# Substitutions in a nanobody modelled against a BppU N-terminal domain-containing protein

The starting design is a nanobody that sits against the strands and neighbouring loops of a bacterial BppU N-terminal domain-containing protein. All structures and outcomes here are computed, and none has been tested in the laboratory.

Target sequence: MTRDIIDVQYPTLDHTESIANIGITKTTVTQANGITIADAFSNKNNSLFIVIENTATSSLLTVKAGDAYPNSMLGDIVIELPAGVSAIQLQDLSRFEKADGSIDLDFAEGFKGNIYAIAKWAGVREAA

Starting nanobody: QVQLQESGGGLVQAGGSLRLSCAASGYLSSFFAVGWYRQAPGKEREFVAAINVDGSTLYADSVKGRFTISRDNAKNTVYLQMNSLKPEDTAVYYCAALSLEDLTKAYWGQGTQVTVSS

Numbering runs sequentially along each chain rather than by an antibody scheme. Substituted positions always belong to the binder, and the residues they touch to the target.

The binder's CDR1 places F32 in a hydrophobic patch, CDR2 reaches target I22, K26 and E53, and CDR3 lies along target L13, F49 and K120. In the framework, Y37 and F47 meet the target loop at A83, and D61 forms a salt bridge with target K112. This design begins as the current lead.

1. What follows from N to P at position 52, V to A at 53, S to Y at 56 and T to S at 104? N52 and S56 hydrogen-bond to E53 and K26 respectively, V53 packs against I19 and I22, and T104 against F49. Predicted binding is greatly reduced, and no reliable pose emerges. Proline cannot donate a hydrogen bond and alanine covers less hydrophobic surface, so several losses may add up.

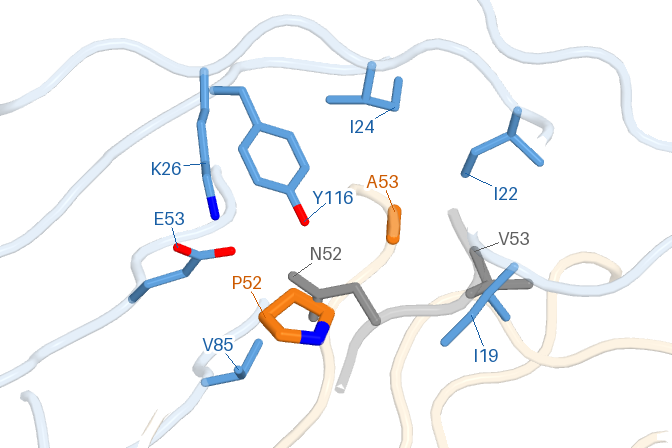
V to A at 53 and N to P at 52 near target I19, I22, K26 and E53, with old side chains gray, new ones orange and target residues blue. Only one of the repeated predictions is pictured each time, with dashes for its possible hydrogen bonds; the text follows the consensus of the predictions, so the two can differ.

2. How does the lead respond to F to L at position 32 with A to E at 50? F32 contacts L13, I24, V51, Y116 and I118, while A50 grazes V85. The mutant is far less likely to bind, by the model, which cannot place it with confidence. Burying a charge beside V85 could be costly, though the smaller side chain at 32 may also contribute.

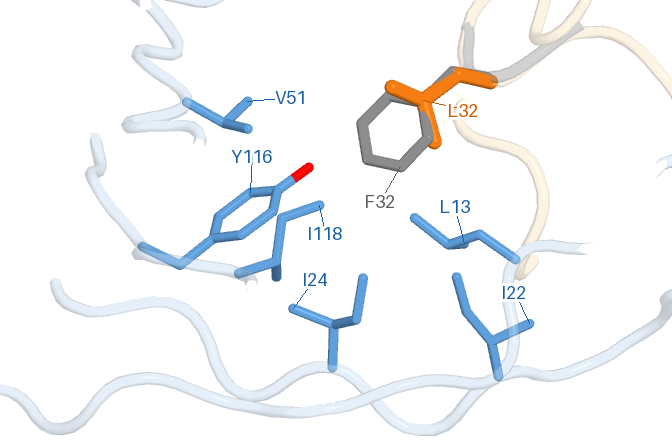
F to L at 32, overlaid on the lead's pose, among target L13, I24, V51, Y116 and I118.

3. A33 rests on V85, and L58 on E53 and T55. What do A to S at position 33 and L to R at 58 do? The modelled interaction gets much weaker, with no dependable pose. Both substitutions put polar groups where nonpolar ones packed, which may outweigh any attraction between arginine and target E53.

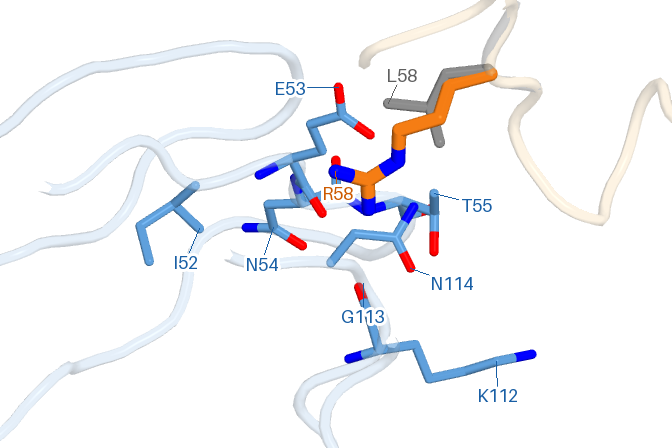
L to R at 58, overlaid on the lead's pose, near target E53, T55 and K112.

4. What about L to M at position 58, beside E53 and T55, with L to F at 98, which leans on V85? The pair is expected to reduce affinity sharply, and the binder's placement becomes uncertain. Both side chains remain hydrophobic, so shape may matter at one or both sites.

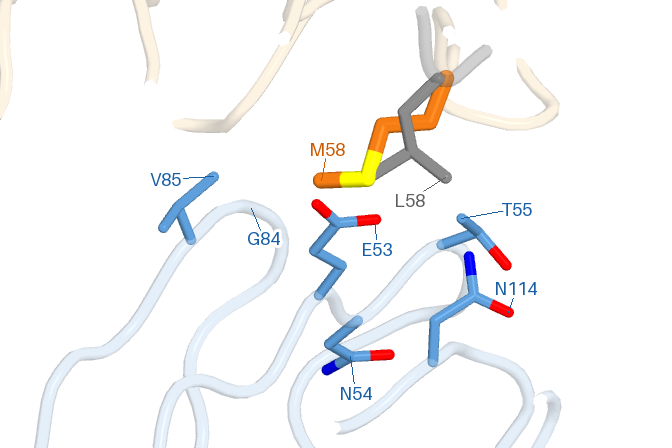
L to M at 58 near target E53, N54 and T55.

5. How does a mutant fare with Y to N at position 27, S to Y at 29, F to I at 32 and D to I at 54? Y27 has no lasting contact, S29 brushes T16, F32 fills the patch around Y116, and D54 lies against I22. Predicted binding falls steeply, without a trustworthy pose. Isoleucine, branched near the backbone, may fit the patch poorly, but the other substitutions cloud the cause.

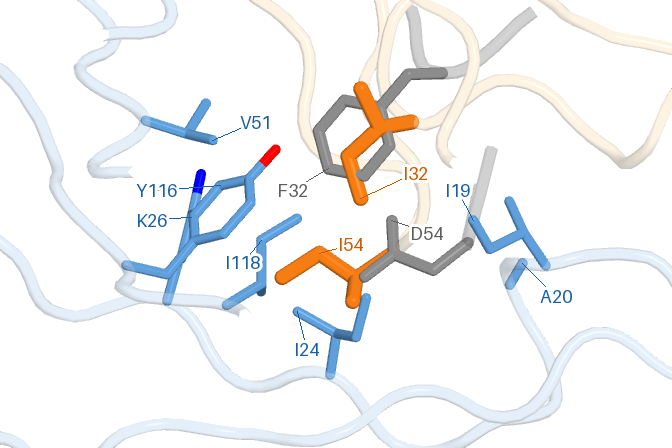
F to I at 32 and D to I at 54 near target I24, K26, V51 and Y116.

6. What comes of S to I at position 29, N to D at 52, L to P at 58 and L to Y at 100? S29 skims T16, N52 bonds to E53, L58 lies on E53 and T55, and L100 contacts L13 while its backbone bonds to K120. Binding becomes much less likely in the model, and no pose is convincing. Aspartate may repel target E53, and proline may distort the binder's strand.

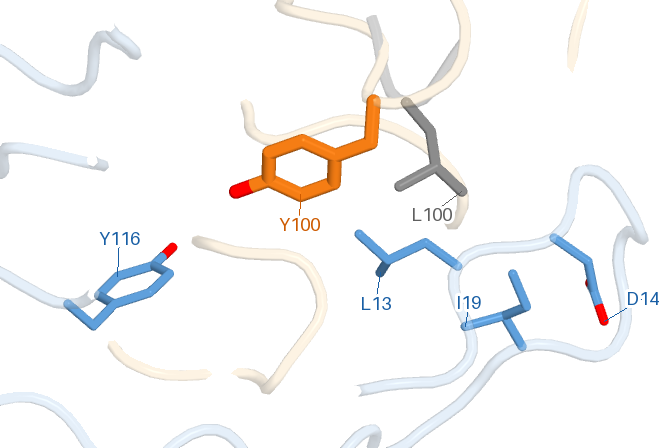
L to Y at 100, overlaid on the lead's pose, near target L13, D14 and I19.

7. F32 sits in the hydrophobic patch, and L103 against F49 and A87. What happens with F to M at position 32 and L to Y at 103? The modelled interaction weakens greatly, leaving the arrangement unresolved. Tyrosine may crowd the space by target F49, or flexible methionine may anchor less firmly than the ring.

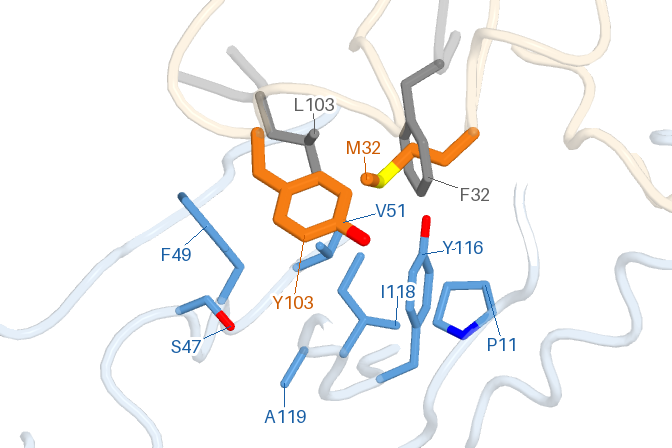
F to M at 32 and L to Y at 103 near target F49, V51, Y116 and I118.

8. What follows from N to R at position 52 and E to S at 101? N52 hydrogen-bonds to E53, and the backbone of E101 to K120. Predicted binding is improved, and this mutant becomes the current lead. R52 forms a salt bridge with E53 and packs along K26 despite their like charges, while S101 only brushes K120. Binder D54 gains a salt bridge with K26, and Y37 shifts its backbone partner from A83 to V85. The S56 bond to K26 and A33's packing on V85 drop away. The new charge pairs plausibly explain the gain, although neither substitution is tested alone.

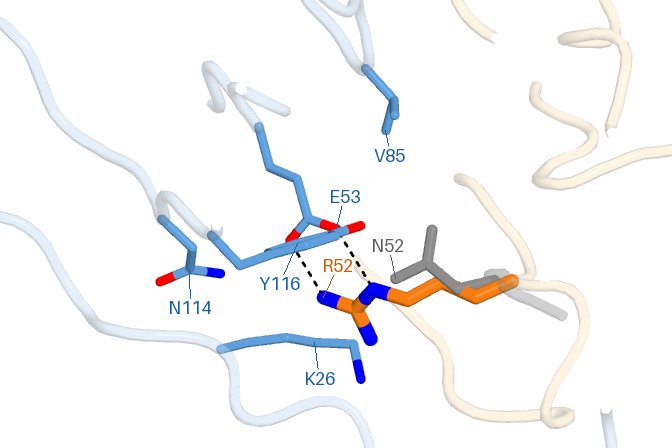
N to R at 52 near target K26, E53 and Y116.

9. How does this lead take F to Y at position 31, F to L at 32, S to P at 99 and A to L at 106? Only F32 has steady contacts, now with I24, Y116 and I118. The set is expected to enhance affinity, and all four are carried forward. L32 packs against V51 and Y116, while the other new residues still make no steady contact. Binder S29 gains a hydrogen bond to the backbone of T16, and T104 leaves F49. Proline might steady CDR3, but credit cannot be assigned. Since leucine is tolerated here, mutant 2 may have suffered from its glutamate, though the backgrounds differ.

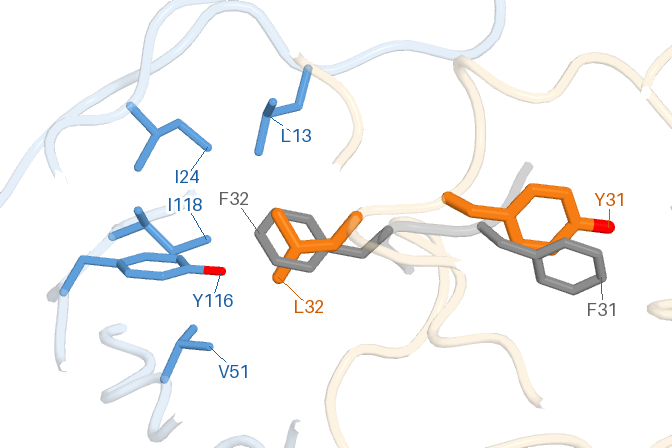
F to L at 32 and F to Y at 31 near target I24, V51, Y116 and I118.

10. What is the effect of S to L at position 30, A to W at 33, V to L at 53 and L to E at 100? S30 grazes D14 and H15, A33 again rests on V85, V53 on I22, and L100 on L13, with its backbone bonded to K120. Predicted binding drops sharply, and the model settles on no pose. Tryptophan may not fit alanine's space, and glutamate is a poor partner for target L13.

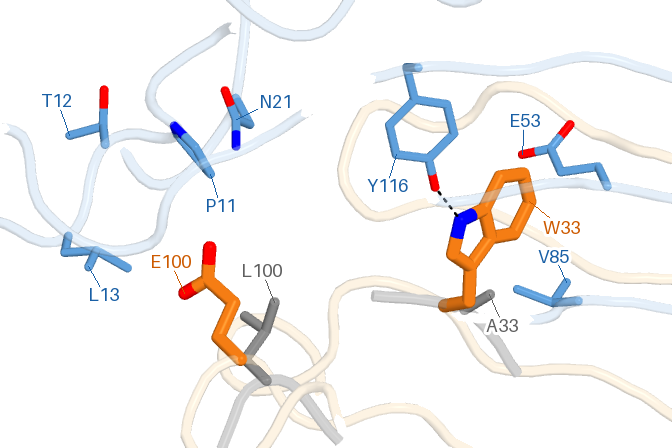
L to E at 100 and A to W at 33 near target L13, E53 and V85.

11. Y27 now lies against T16 and E17, and V53 against I22. What do Y to H at position 27 and V to Y at 53 bring? The modelled interaction gets weaker. Y53 spreads over I19, I22 and I24, but H27 holds no steady contact and binder S29 loses its bond to T16. Loosening CDR1 may cost more than the wider packing returns.

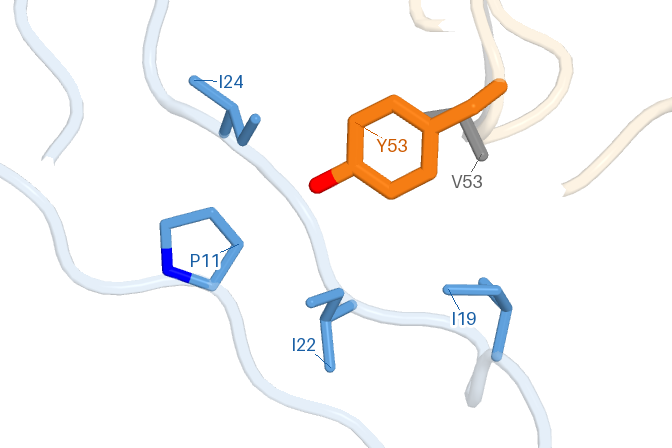
V to Y at 53 near target I19, I22 and I24.

12. What about L to W at position 98, which only brushes V85, with L to V at 103, which meets F49? The mutant is much less likely to bind, by the model. W98 packs on V85, and V103 on F49, V51 and A87. Binder Y27 reaches H15, L32 reaches I24, and R52 bonds to Y116. However, the S29 bond to T16, Y37's packing on G84 and the D54 salt bridge with K26 disappear. The bulky indole may shift the binder off these contacts.

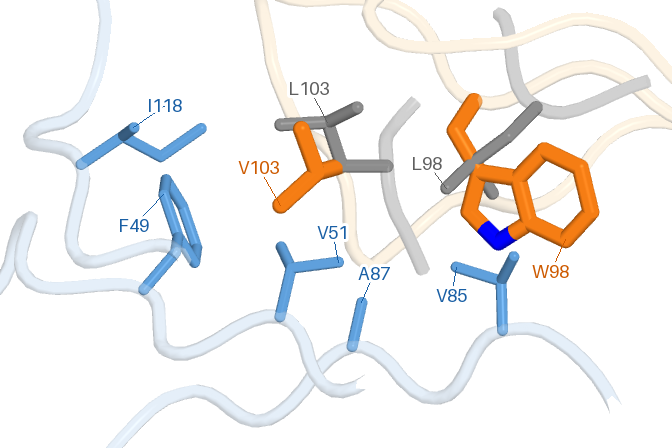
L to V at 103 and L to W at 98 near target F49, V51, V85 and A87.

13. How does Y to L at position 27, against T16 and E17, combine with L to W at 98, at the edge of V85? Affinity is expected to fall greatly. L27 keeps only T16. W98 packs on V85 and bonds to its backbone, while binder Y37 loses both that bond and its contact with G84, and S29 releases T16. Both W98 mutants disturb Y37, suggesting competition for the same stretch of target.

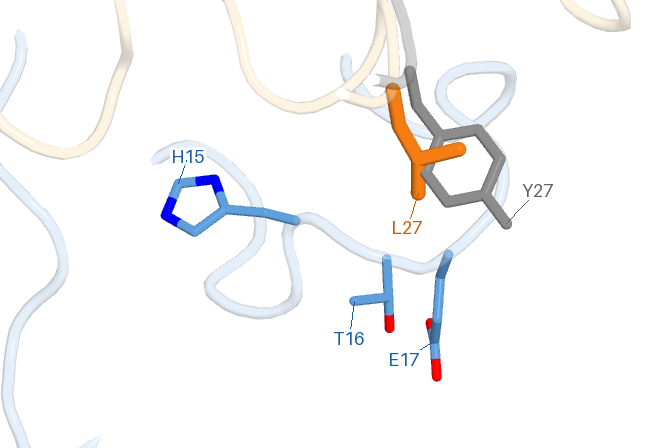
Y to L at 27 near target H15, T16 and E17.

14. S30 lightly touches D14 and H15, and L103 packs against F49. What results from S to D at position 30 and L to Q at 103? Predicted binding is much reduced, with no credible placement. Aspartate may repel target D14, and glutamine brings a polar amide to a hydrophobic surface.

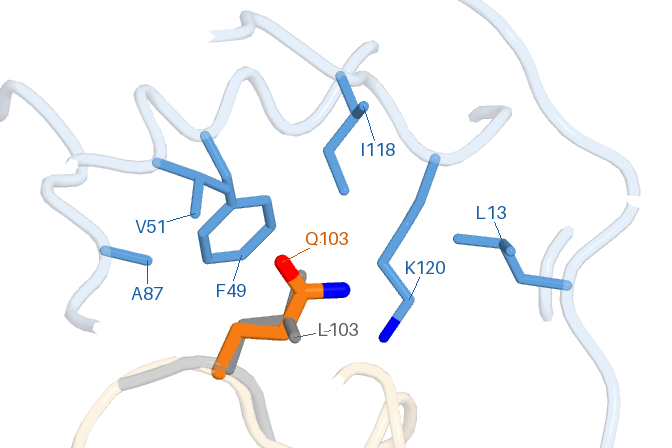
L to Q at 103, overlaid on the lead's pose, near target F49, V51 and A87.

15. What happens with L to I at position 32, against V51 and Y116, and D to G at 54, which pairs with K26? The modelled interaction becomes far weaker, and the pose is undetermined. Glycine cannot make the salt bridge, and isoleucine may be the wrong shape. Mutant 5 also alters both positions, so their effects remain entangled.

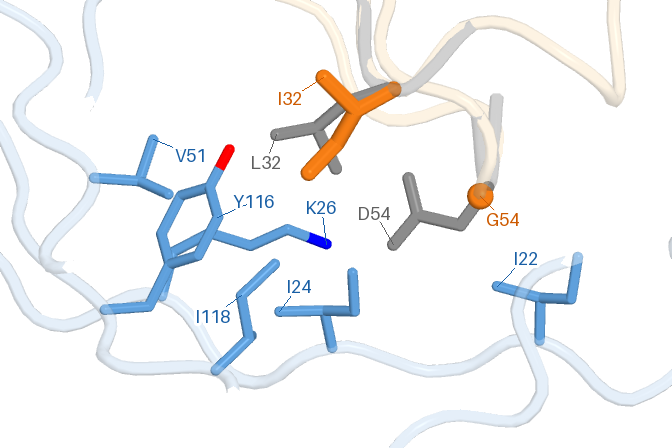
L to I at 32 and D to G at 54, overlaid on the lead's pose, near target K26, V51 and Y116.

The best design overall is mutant 9, which carries Y31, L32, R52, P99, S101 and L106. Its predicted binding is far better than the starting design's, and its modelled interface is moderately confident.

Final nanobody: QVQLQESGGGLVQAGGSLRLSCAASGYLSSYLAVGWYRQAPGKEREFVAAIRVDGSTLYADSVKGRFTISRDNAKNTVYLQMNSLKPEDTAVYYCAALPLSDLTKLYWGQGTQVTVSS

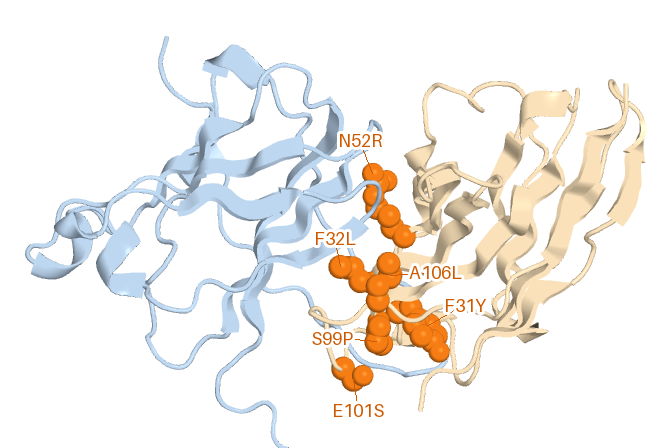
The whole final complex, with the target pale blue, the binder pale orange and side chains that differ from the start as orange spheres.

Against this target, the predictions favor nonpolar packing flanked by matched charges. On the polar side, binder R52 pairs with target E53, D54 and S56 with K26, and D61 with K112. For packing, they favor leucine at 32 against V51 and Y116, at 58 against E53 and T55, at 100 against L13 and at 103 against F49, with small A33 on V85 and V53 on I22. Binder Y27 and S29 hold the target loop at T16, Y37 and F47 hold A83 to V85, and the backbone at 100 bonds to K120.

The predictions disfavor large aromatics at 98, polar or charged groups on the hydrophobic contacts, and losing Y27 or D54. Extra local packing does not pay when established contacts give way. Because every mutant combines substitutions, these preferences for individual positions remain inferences.